The surface that this minibinder covers is formed by helices, a strand region and neighboring loops of a Zea mays protein, the ubiquitin-like protease family profile domain-containing protein. The 93-residue binder meets it mainly through helix 1, with further contacts from helices 3 and 4. All structures and effects on binding described here are computed, and none has been measured.

Target sequence: MAHICSAERRVLLYLDHDMVFIPINIRETHWYLAVIHARNMEIQVLDSLGTSQDRKDLTDSIKGLQRQIDMISQRKELKDHRWSDLQVASWPLREIDMGYAKQTDSSSCGLFLLNYIEYWTGDEMSDSFTQDDMSHFRKKWLLYYYLQT

Starting binder sequence: DPLGRFIRFILLKVFSQVVLDAAEEYLTDALAQGVPVPKSVINAMLKKVEEMREKLKNIPEGDVEGAERFRQELKEFAQKMLGDNPPLLQMLN

Computed backbone of the complex, before any changes:
């Protein structure tokens, strides 16, 4: 019930708040986080491998994301609420510099994604973590699975 | 709610991948530390982890119910792995 439920609850609660967390997968090999930040009127991208500079995979995924947001914002089924009224498709997209909270291996992107969802306030991380902490977080998640009933 | 359902599917898939990675690292550490569990048993569990990775990869996009069933299967695997092998459970503490 602990941290796994917390991350899911945080994402679901923000569907009605100022931020929507949208995990994105690139070709079943990499995860990153998109955040619809209504208060700042921007779309944020948090990627544990860094920004899209010299990364065609992320560049293409961001273009696809922007197309999806544009299509969703034009849907009649969504015209009844705050998102359609806010014209989210017109908001600038900003890639966030994650500093040291980035992976240095080829395999930790999912774990960084979960930590981003847990600790991203919309403006900064509310806790610090680096690649060196990932072994600790992996053991926590396995223990949580074992202790669930 | 199509958006909530899509997000739920993705989170279930991400979490399952993280747990499988943790199980692999943990079992590999158990081999290296020489815990009193037969190496053949640990290696069989590592093979099961790889099989479950392939199963997770093949869950159709948006199949929340399939992802939920996989989460339950993974939970049962972790509970049996640690419950049947007390020395492995002791490593977690």
């Amino acid at each position: 019930m602990a941290h796994i439920c917390s991350a899911e609850r945080r994402v679901l609660l923000y569907l009605d708040h100022d931020m929507v967390f949208i995990p994105i997968n690139i070709r079943e090999t990499h995860w990153y986080l998109a955040v619809i930040h209504a208060r700042n009127m921007e779309i944020q991208v948090l990627d544990s491998l860094g920004t899209s500079q010299d990364r065609k995979d992320l560049t293409d995924s961001i273009k696809g994301l922007q197309r999806q947001i544009d299509m969703i914002s034009q849907r009649k089924e969504l015209k009844d609420h705050r998102w359609s009224d806010l014209q989210v498709a017109s908001w600038p997209l900003r890639e966030i510099d994650m500093g040291y909270a980035k992976q240095t291996d080829s395999s930790s992107c999912g774990l960084f994604l979960l930590n981003y969802i847990e600790y991203w306030t919309g403006d900064e991380m509310s806790d610090s973590f680096t690649q060196d902490d990932m072994s600790h977080f992996r053991k926590k998640w396995l223990l949580y699975y074992y202790l669930q009933t | 709610d199509p958006l909530g359902r899509f997000i739920r599917f993705i989170l279930l898939k991400v979490f399952s991948q993280v747990v499988l990675d943790a199980a692999e690292e943990y079992l590999t550490d158990a081999l290296a530390q020489g815990v009193p569990v037969p190496k053949s048993v640990i290696n069989a569990m590592l093979k099961k982890v790889e099989e479950m990775r392939e199963k997770l990869k093949n869950i159709p996009e948006g199949d929340v119910e399939g992802a939920e069933r996989f989460r339950q299967e993974l939970k049962e695997f972790a509970q049996k792995m640690l419950g049947d092998n007390p020395p492995l459970l002791q490593m977690l503490n």

Each variant carries one mutation in the binder and is compared with the baseline, the best design up to that point.

## Variant 1: p.Gln79Trp

In helix 3, p.Gln79Trp leaves predicted binding about the same. The glutamine hydrogen-bonds to the backbone of target Gln148, whereas tryptophan lies against target Tyr146 and Thr149. The new packing may offset the lost bond, and the starting design remains the baseline.

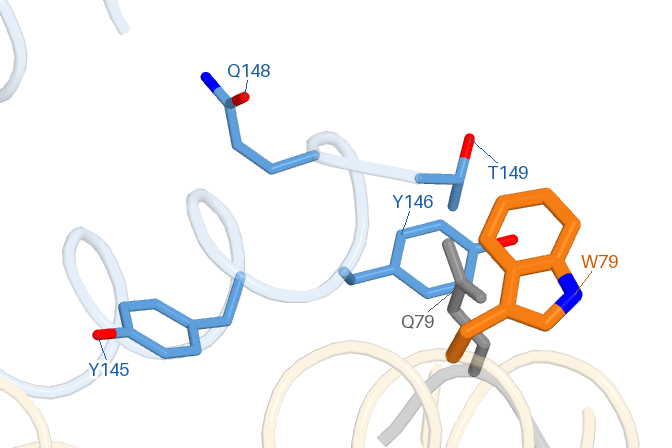
The p.Gln79Trp site, with the old side chain in gray, the new one in orange, and target Tyr145, Tyr146, Gln148 and Thr149 in blue. Dashes in these pictures mark polar contacts in a single prediction; the text follows the consensus of the predictions, so the two can differ.

## Variant 2: p.Glu50Ala

Predicted binding is essentially unchanged by p.Glu50Ala in helix 2. Neither side chain makes a lasting contact with the target, which probably explains why the charge is dispensable. The mutation is not retained.

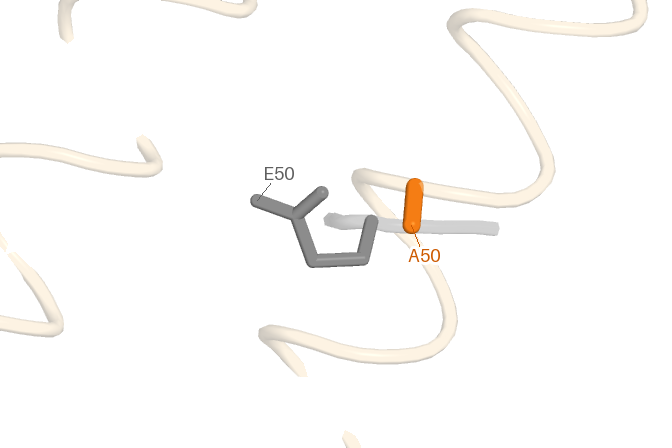
The p.Glu50Ala site, with no target residue near enough to be drawn.

## Variant 3: p.Ile10Asn

With p.Ile10Asn in helix 1, predicted binding is much stronger. Isoleucine rests against target Pro23 and Trp31; asparagine keeps these contacts and adds a hydrogen bond to the Pro23 backbone. Nearby, binder Phe6 gains contact with target Ile22 and Ile24, and binder Ile7 with target Ile22. The amide plausibly satisfies a backbone group that a hydrocarbon cannot, settling the helix against the strand. This variant becomes the baseline.

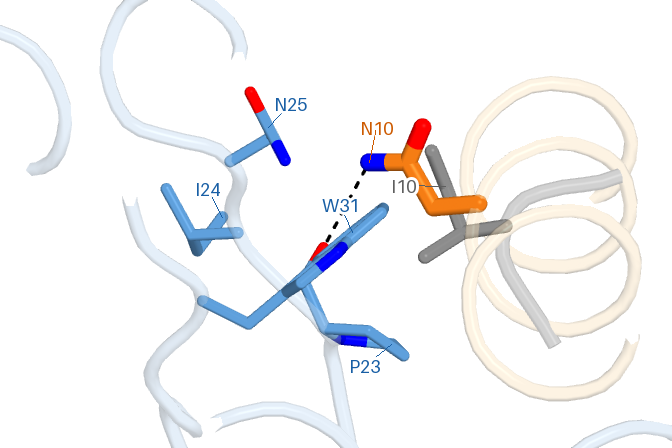
The p.Ile10Asn site beside target Pro23, Ile24, Asn25 and Trp31.

## Variant 4: p.Leu74Phe

The helix 3 mutation p.Leu74Phe makes no appreciable difference to predicted binding. Phenylalanine preserves the leucine's contact with target Tyr145 and also reaches target Leu142. However, binder Lys75 loses a hydrogen bond to the backbone of target Gln148, perhaps cancelling the gain. Leucine stays.

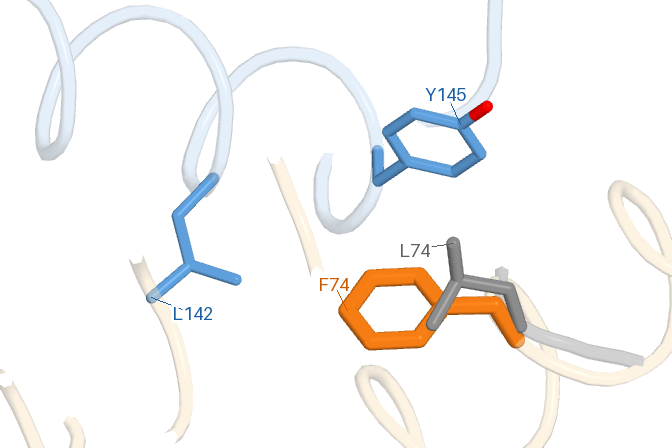
The p.Leu74Phe site with target Leu142 and Tyr145.

## Variant 5: p.Leu89Arg

Introducing a charge into helix 4 with p.Leu89Arg leaves predicted binding comparable, and the baseline stands. Both residues lie against target Tyr146, so the aliphatic part of arginine may substitute for leucine.

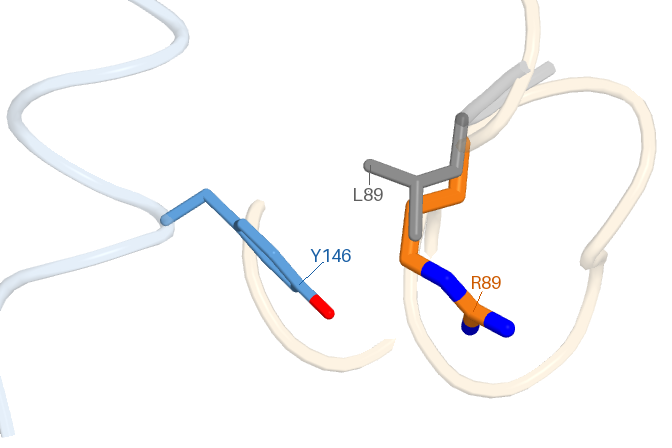
The p.Leu89Arg site next to target Tyr146.

## Variant 6: p.Ala23Thr

Predicted binding holds steady with p.Ala23Thr in helix 1. Alanine only grazes target Leu142, and threonine does no more, so its hydroxyl and extra bulk appear to find no use. Alanine is kept.

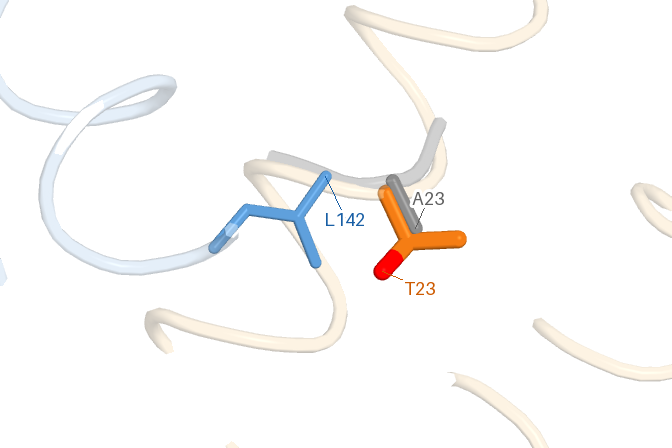
The p.Ala23Thr site near target Leu142.

## Variant 7: p.Ala23Met

A longer side chain at the same position, p.Ala23Met, is also neutral for predicted binding and is not adopted. Methionine turns the glancing contact with target Leu142 into proper packing, but covering more of this leucine seems to add little.

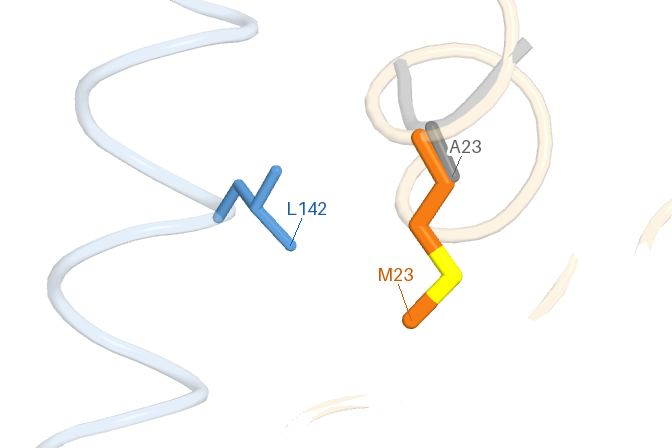
The p.Ala23Met site with target Leu142.

## Variant 8: p.Leu89Tyr

After p.Leu89Tyr, predicted binding is neither clearly stronger nor weaker. The ring takes over the leucine's contact with target Tyr146, and binder Gln79 gains a hydrogen bond to that residue's backbone. Aliphatic, charged and aromatic residues thus appear interchangeable here, and the baseline is unaltered.

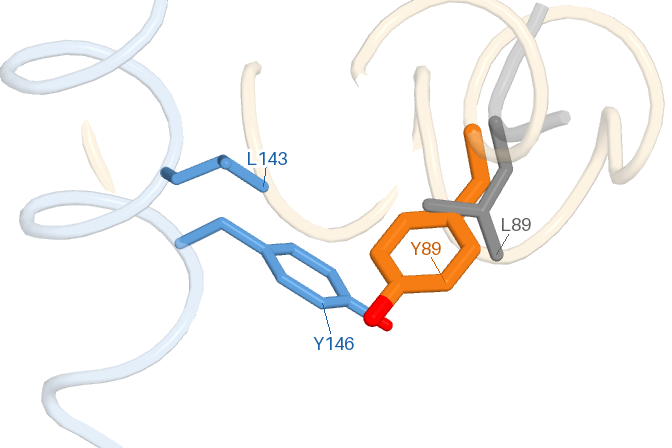
The p.Leu89Tyr site alongside target Leu143 and Tyr146.

## Variant 9: p.Phe15Arg

The helix 1 mutation p.Phe15Arg gives stronger predicted binding. Phenylalanine contacts target Leu114, Trp141 and Tyr145, while arginine keeps only Leu114 and Trp141. Elsewhere, binder Val14 and Val19 gain packing against target Leu114 and Trp141, respectively, and binder Gln79 bonds to the backbone of target Tyr146. Binder Leu11 parts from target Glu8 and Val11, and binder Arg71 loses its salt bridge to that glutamate. Removing the rigid ring may let the helix seat better, although these mixed changes establish no single cause. Arg15 joins Asn10 in the baseline.

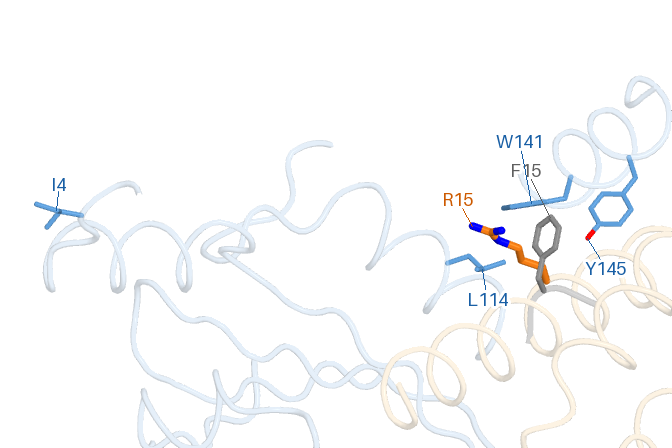
The p.Phe15Arg site among target Ile4, Leu114, Trp141 and Tyr145.

## Variant 10: p.Ala22Val

Predicted binding is much weaker with p.Ala22Val in helix 1. Alanine sits against target Arg138; valine additionally touches target Leu142, but binder Glu25 loses its hydrogen bond to target Ser135. The branched side chain probably wedges apart closely apposed helices, and valine is also a poorer helix former. The baseline keeps alanine.

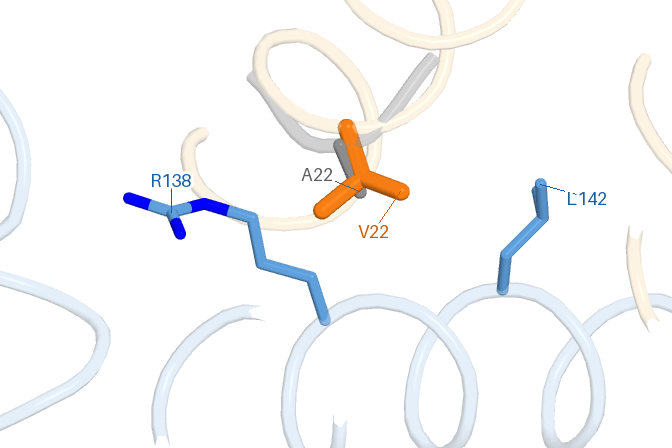
The p.Ala22Val site facing target Arg138 and Leu142.

## Variant 11: p.Val14Phe

Also in helix 1, p.Val14Phe makes predicted binding far weaker and is discarded. Valine nestles among target Trp31, Gly110, Leu113 and Leu114. Phenylalanine retains these partners and extends to target Pro23, while binder Asn10 loses its packing against target Pro23 and Trp31, and binder Phe6 leaves target Ile22. The ring seems to overfill the pocket and displace its neighbors.

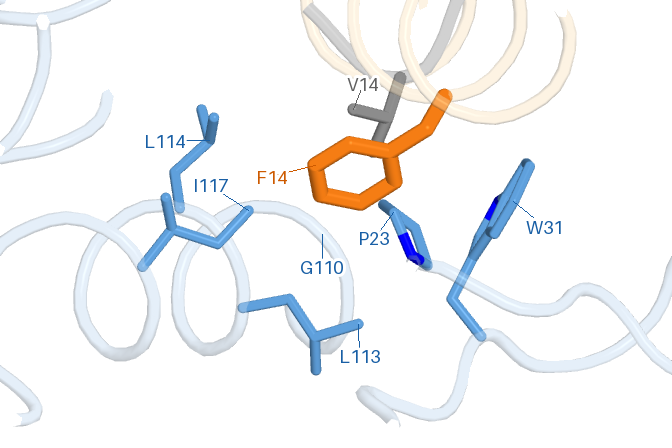
The p.Val14Phe site amid target Pro23, Trp31, Gly110, Leu113, Leu114 and Ile117.

## Variant 12: p.Tyr26Leu

Further along helix 1, p.Tyr26Leu has little effect on predicted binding. Either residue rests on target Leu142, suggesting that a nonpolar surface suffices without the ring or hydroxyl. Tyrosine remains in the baseline.

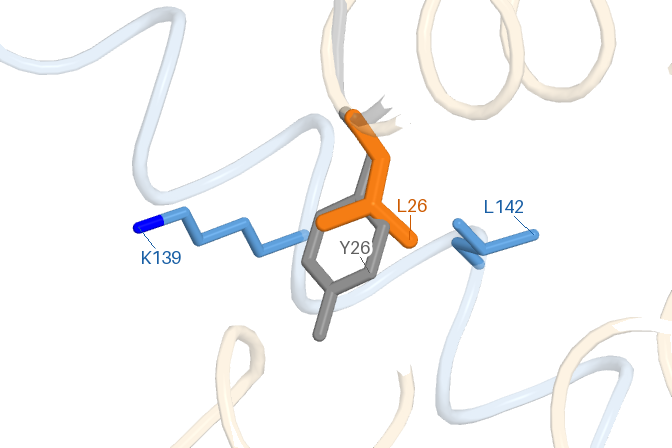
The p.Tyr26Leu site with target Lys139 and Leu142.

## Variant 13: p.Arg15Asn

With p.Arg15Asn, predicted binding is on a par with the baseline, which keeps arginine. Asparagine maintains contact with target Trp141, gives up target Leu114, and reaches target Ile4 and Tyr145, hydrogen-bonding to the latter. Since a shorter, neutral residue does as well, the advantage of arginine over phenylalanine is unlikely to require positive charge.

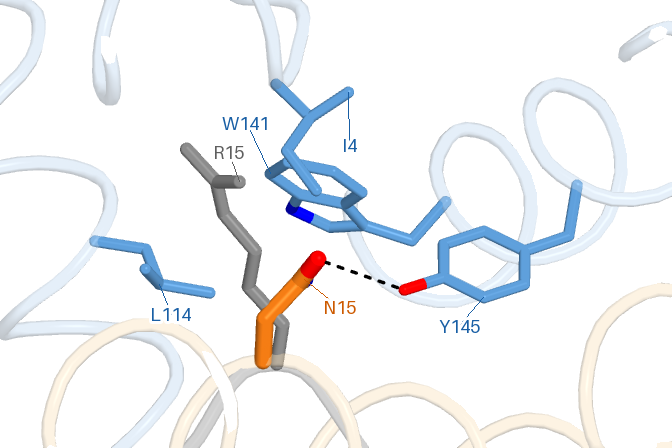
The p.Arg15Asn site among target Ile4, Leu114, Trp141 and Tyr145.

## Variant 14: p.Leu89Val

Shortening the side chain through p.Leu89Val leaves predicted binding much as it is. Valine merely brushes target Tyr146, where leucine packs, and binder Leu92 loses contact with target Leu143. These helix 4 contacts apparently contribute little. The mutation is not carried forward.

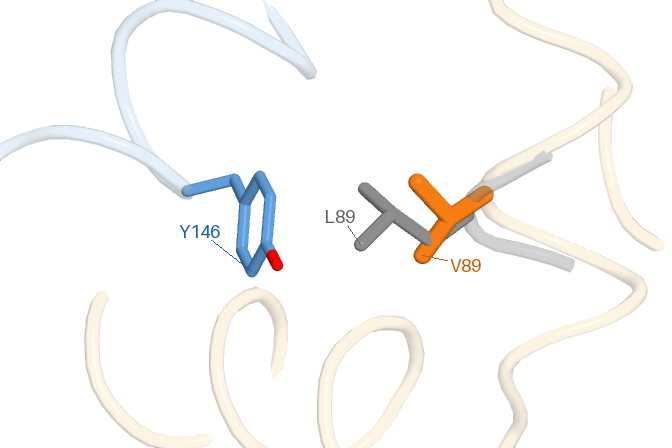
The p.Leu89Val site beside target Tyr146.

## Variant 15: p.Ala78Thr

No clear shift in predicted binding follows p.Ala78Thr in helix 3. Alanine skims target Leu142, Tyr145 and Tyr146, whereas threonine packs against the tyrosines. Binder Glu25 meanwhile loses packing with target Arg138, which may offset any benefit. Alanine stays.

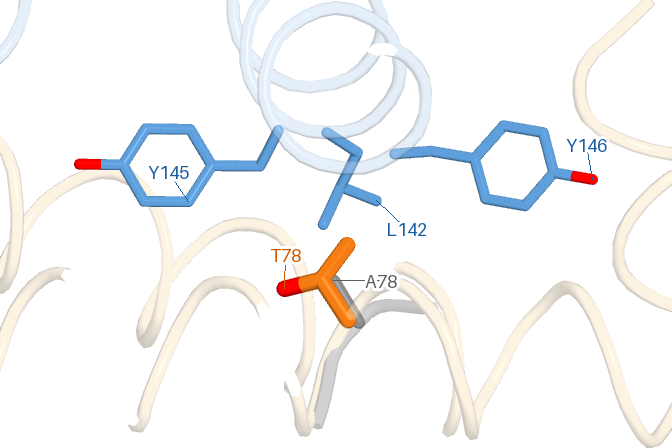
The p.Ala78Thr site with target Leu142, Tyr145 and Tyr146.

## Variant 16: p.Gln79Gly

Predicted binding is about the same after p.Gln79Gly, and glutamine is retained. Glutamine packs against target Tyr146 and hydrogen-bonds to the backbone there and at Gln148; glycine scarcely reaches target Tyr146 and Thr149. Together with the tryptophan variant, this suggests that bonds to the end of the target chain are worth little, perhaps because water competes for them.

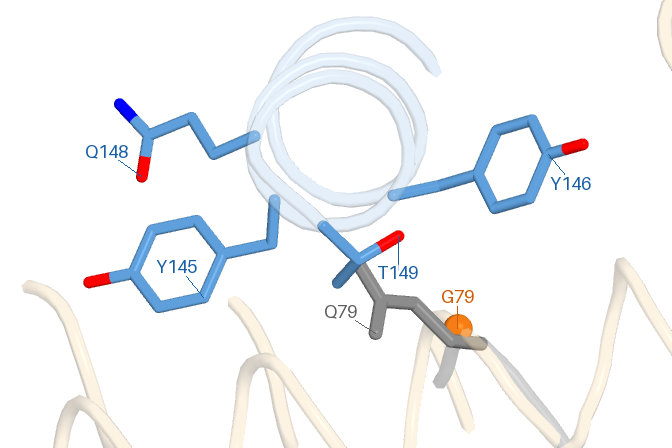
The p.Gln79Gly site near target Tyr145, Tyr146, Gln148 and Thr149.

## Variant 17: p.Lys75Arg

In helix 3, p.Lys75Arg yields similar predicted binding and is not adopted. Arginine preserves the lysine's charge and its contact with target Gln148, but lacks the hydrogen bond to the backbone of target Thr149. That bond also appears expendable.

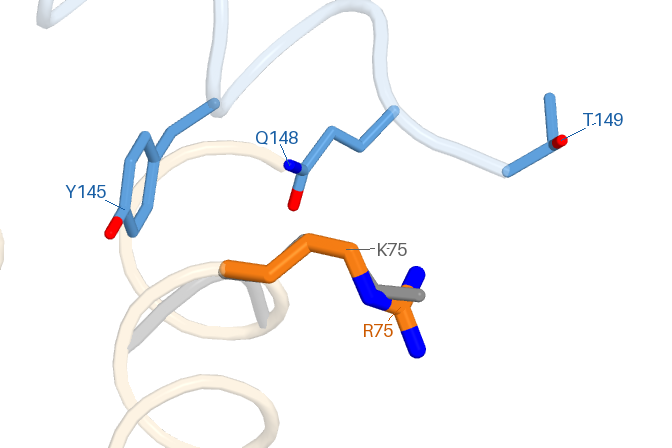
The p.Lys75Arg site with target Tyr145, Gln148 and Thr149.

## The best design and the preferences of the target

The best design is variant 9, which combines p.Ile10Asn and p.Phe15Arg. Its predicted binding is much stronger than that of the starting design, and its interface is modelled with confidence.

Final binder sequence: DPLGRFIRFNLLKVRSQVVLDAAEEYLTDALAQGVPVPKSVINAMLKKVEEMREKLKNIPEGDVEGAERFRQELKEFAQKMLGDNPPLLQMLN

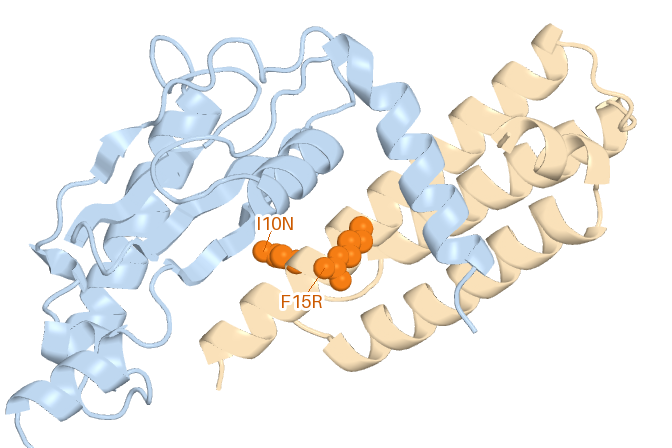
The whole final complex, with the target in pale blue, the binder in pale orange and the side chains that differ from the start as orange spheres.

The predictions favor an interface carried by a closely fitted helix 1. Binder position 10 is best served, among the residues tried, by a small amide that bonds to the backbone of target Pro23. Position 15, beside target Trp141, favors arginine over phenylalanine, with polar asparagine doing about as well as arginine. In the model, binder Val18 and Val19 extend the nonpolar contact, binder Gln17 hydrogen-bonds to target Trp31, and binder Lys13 and Glu25 form salt bridges with target Glu28 and Arg138, respectively, although no variant tests these positions.

Binder positions 23 and 26 and the sites tested in helices 3 and 4 tolerate the substitutions tried, but extra packing there brings no predicted gain. Above all, the predictions favor avoiding added bulk where helix 1 appears to fit tightly: position 14 suits a compact valine between target Trp31 and Leu114, and position 22 a small alanine against target Arg138.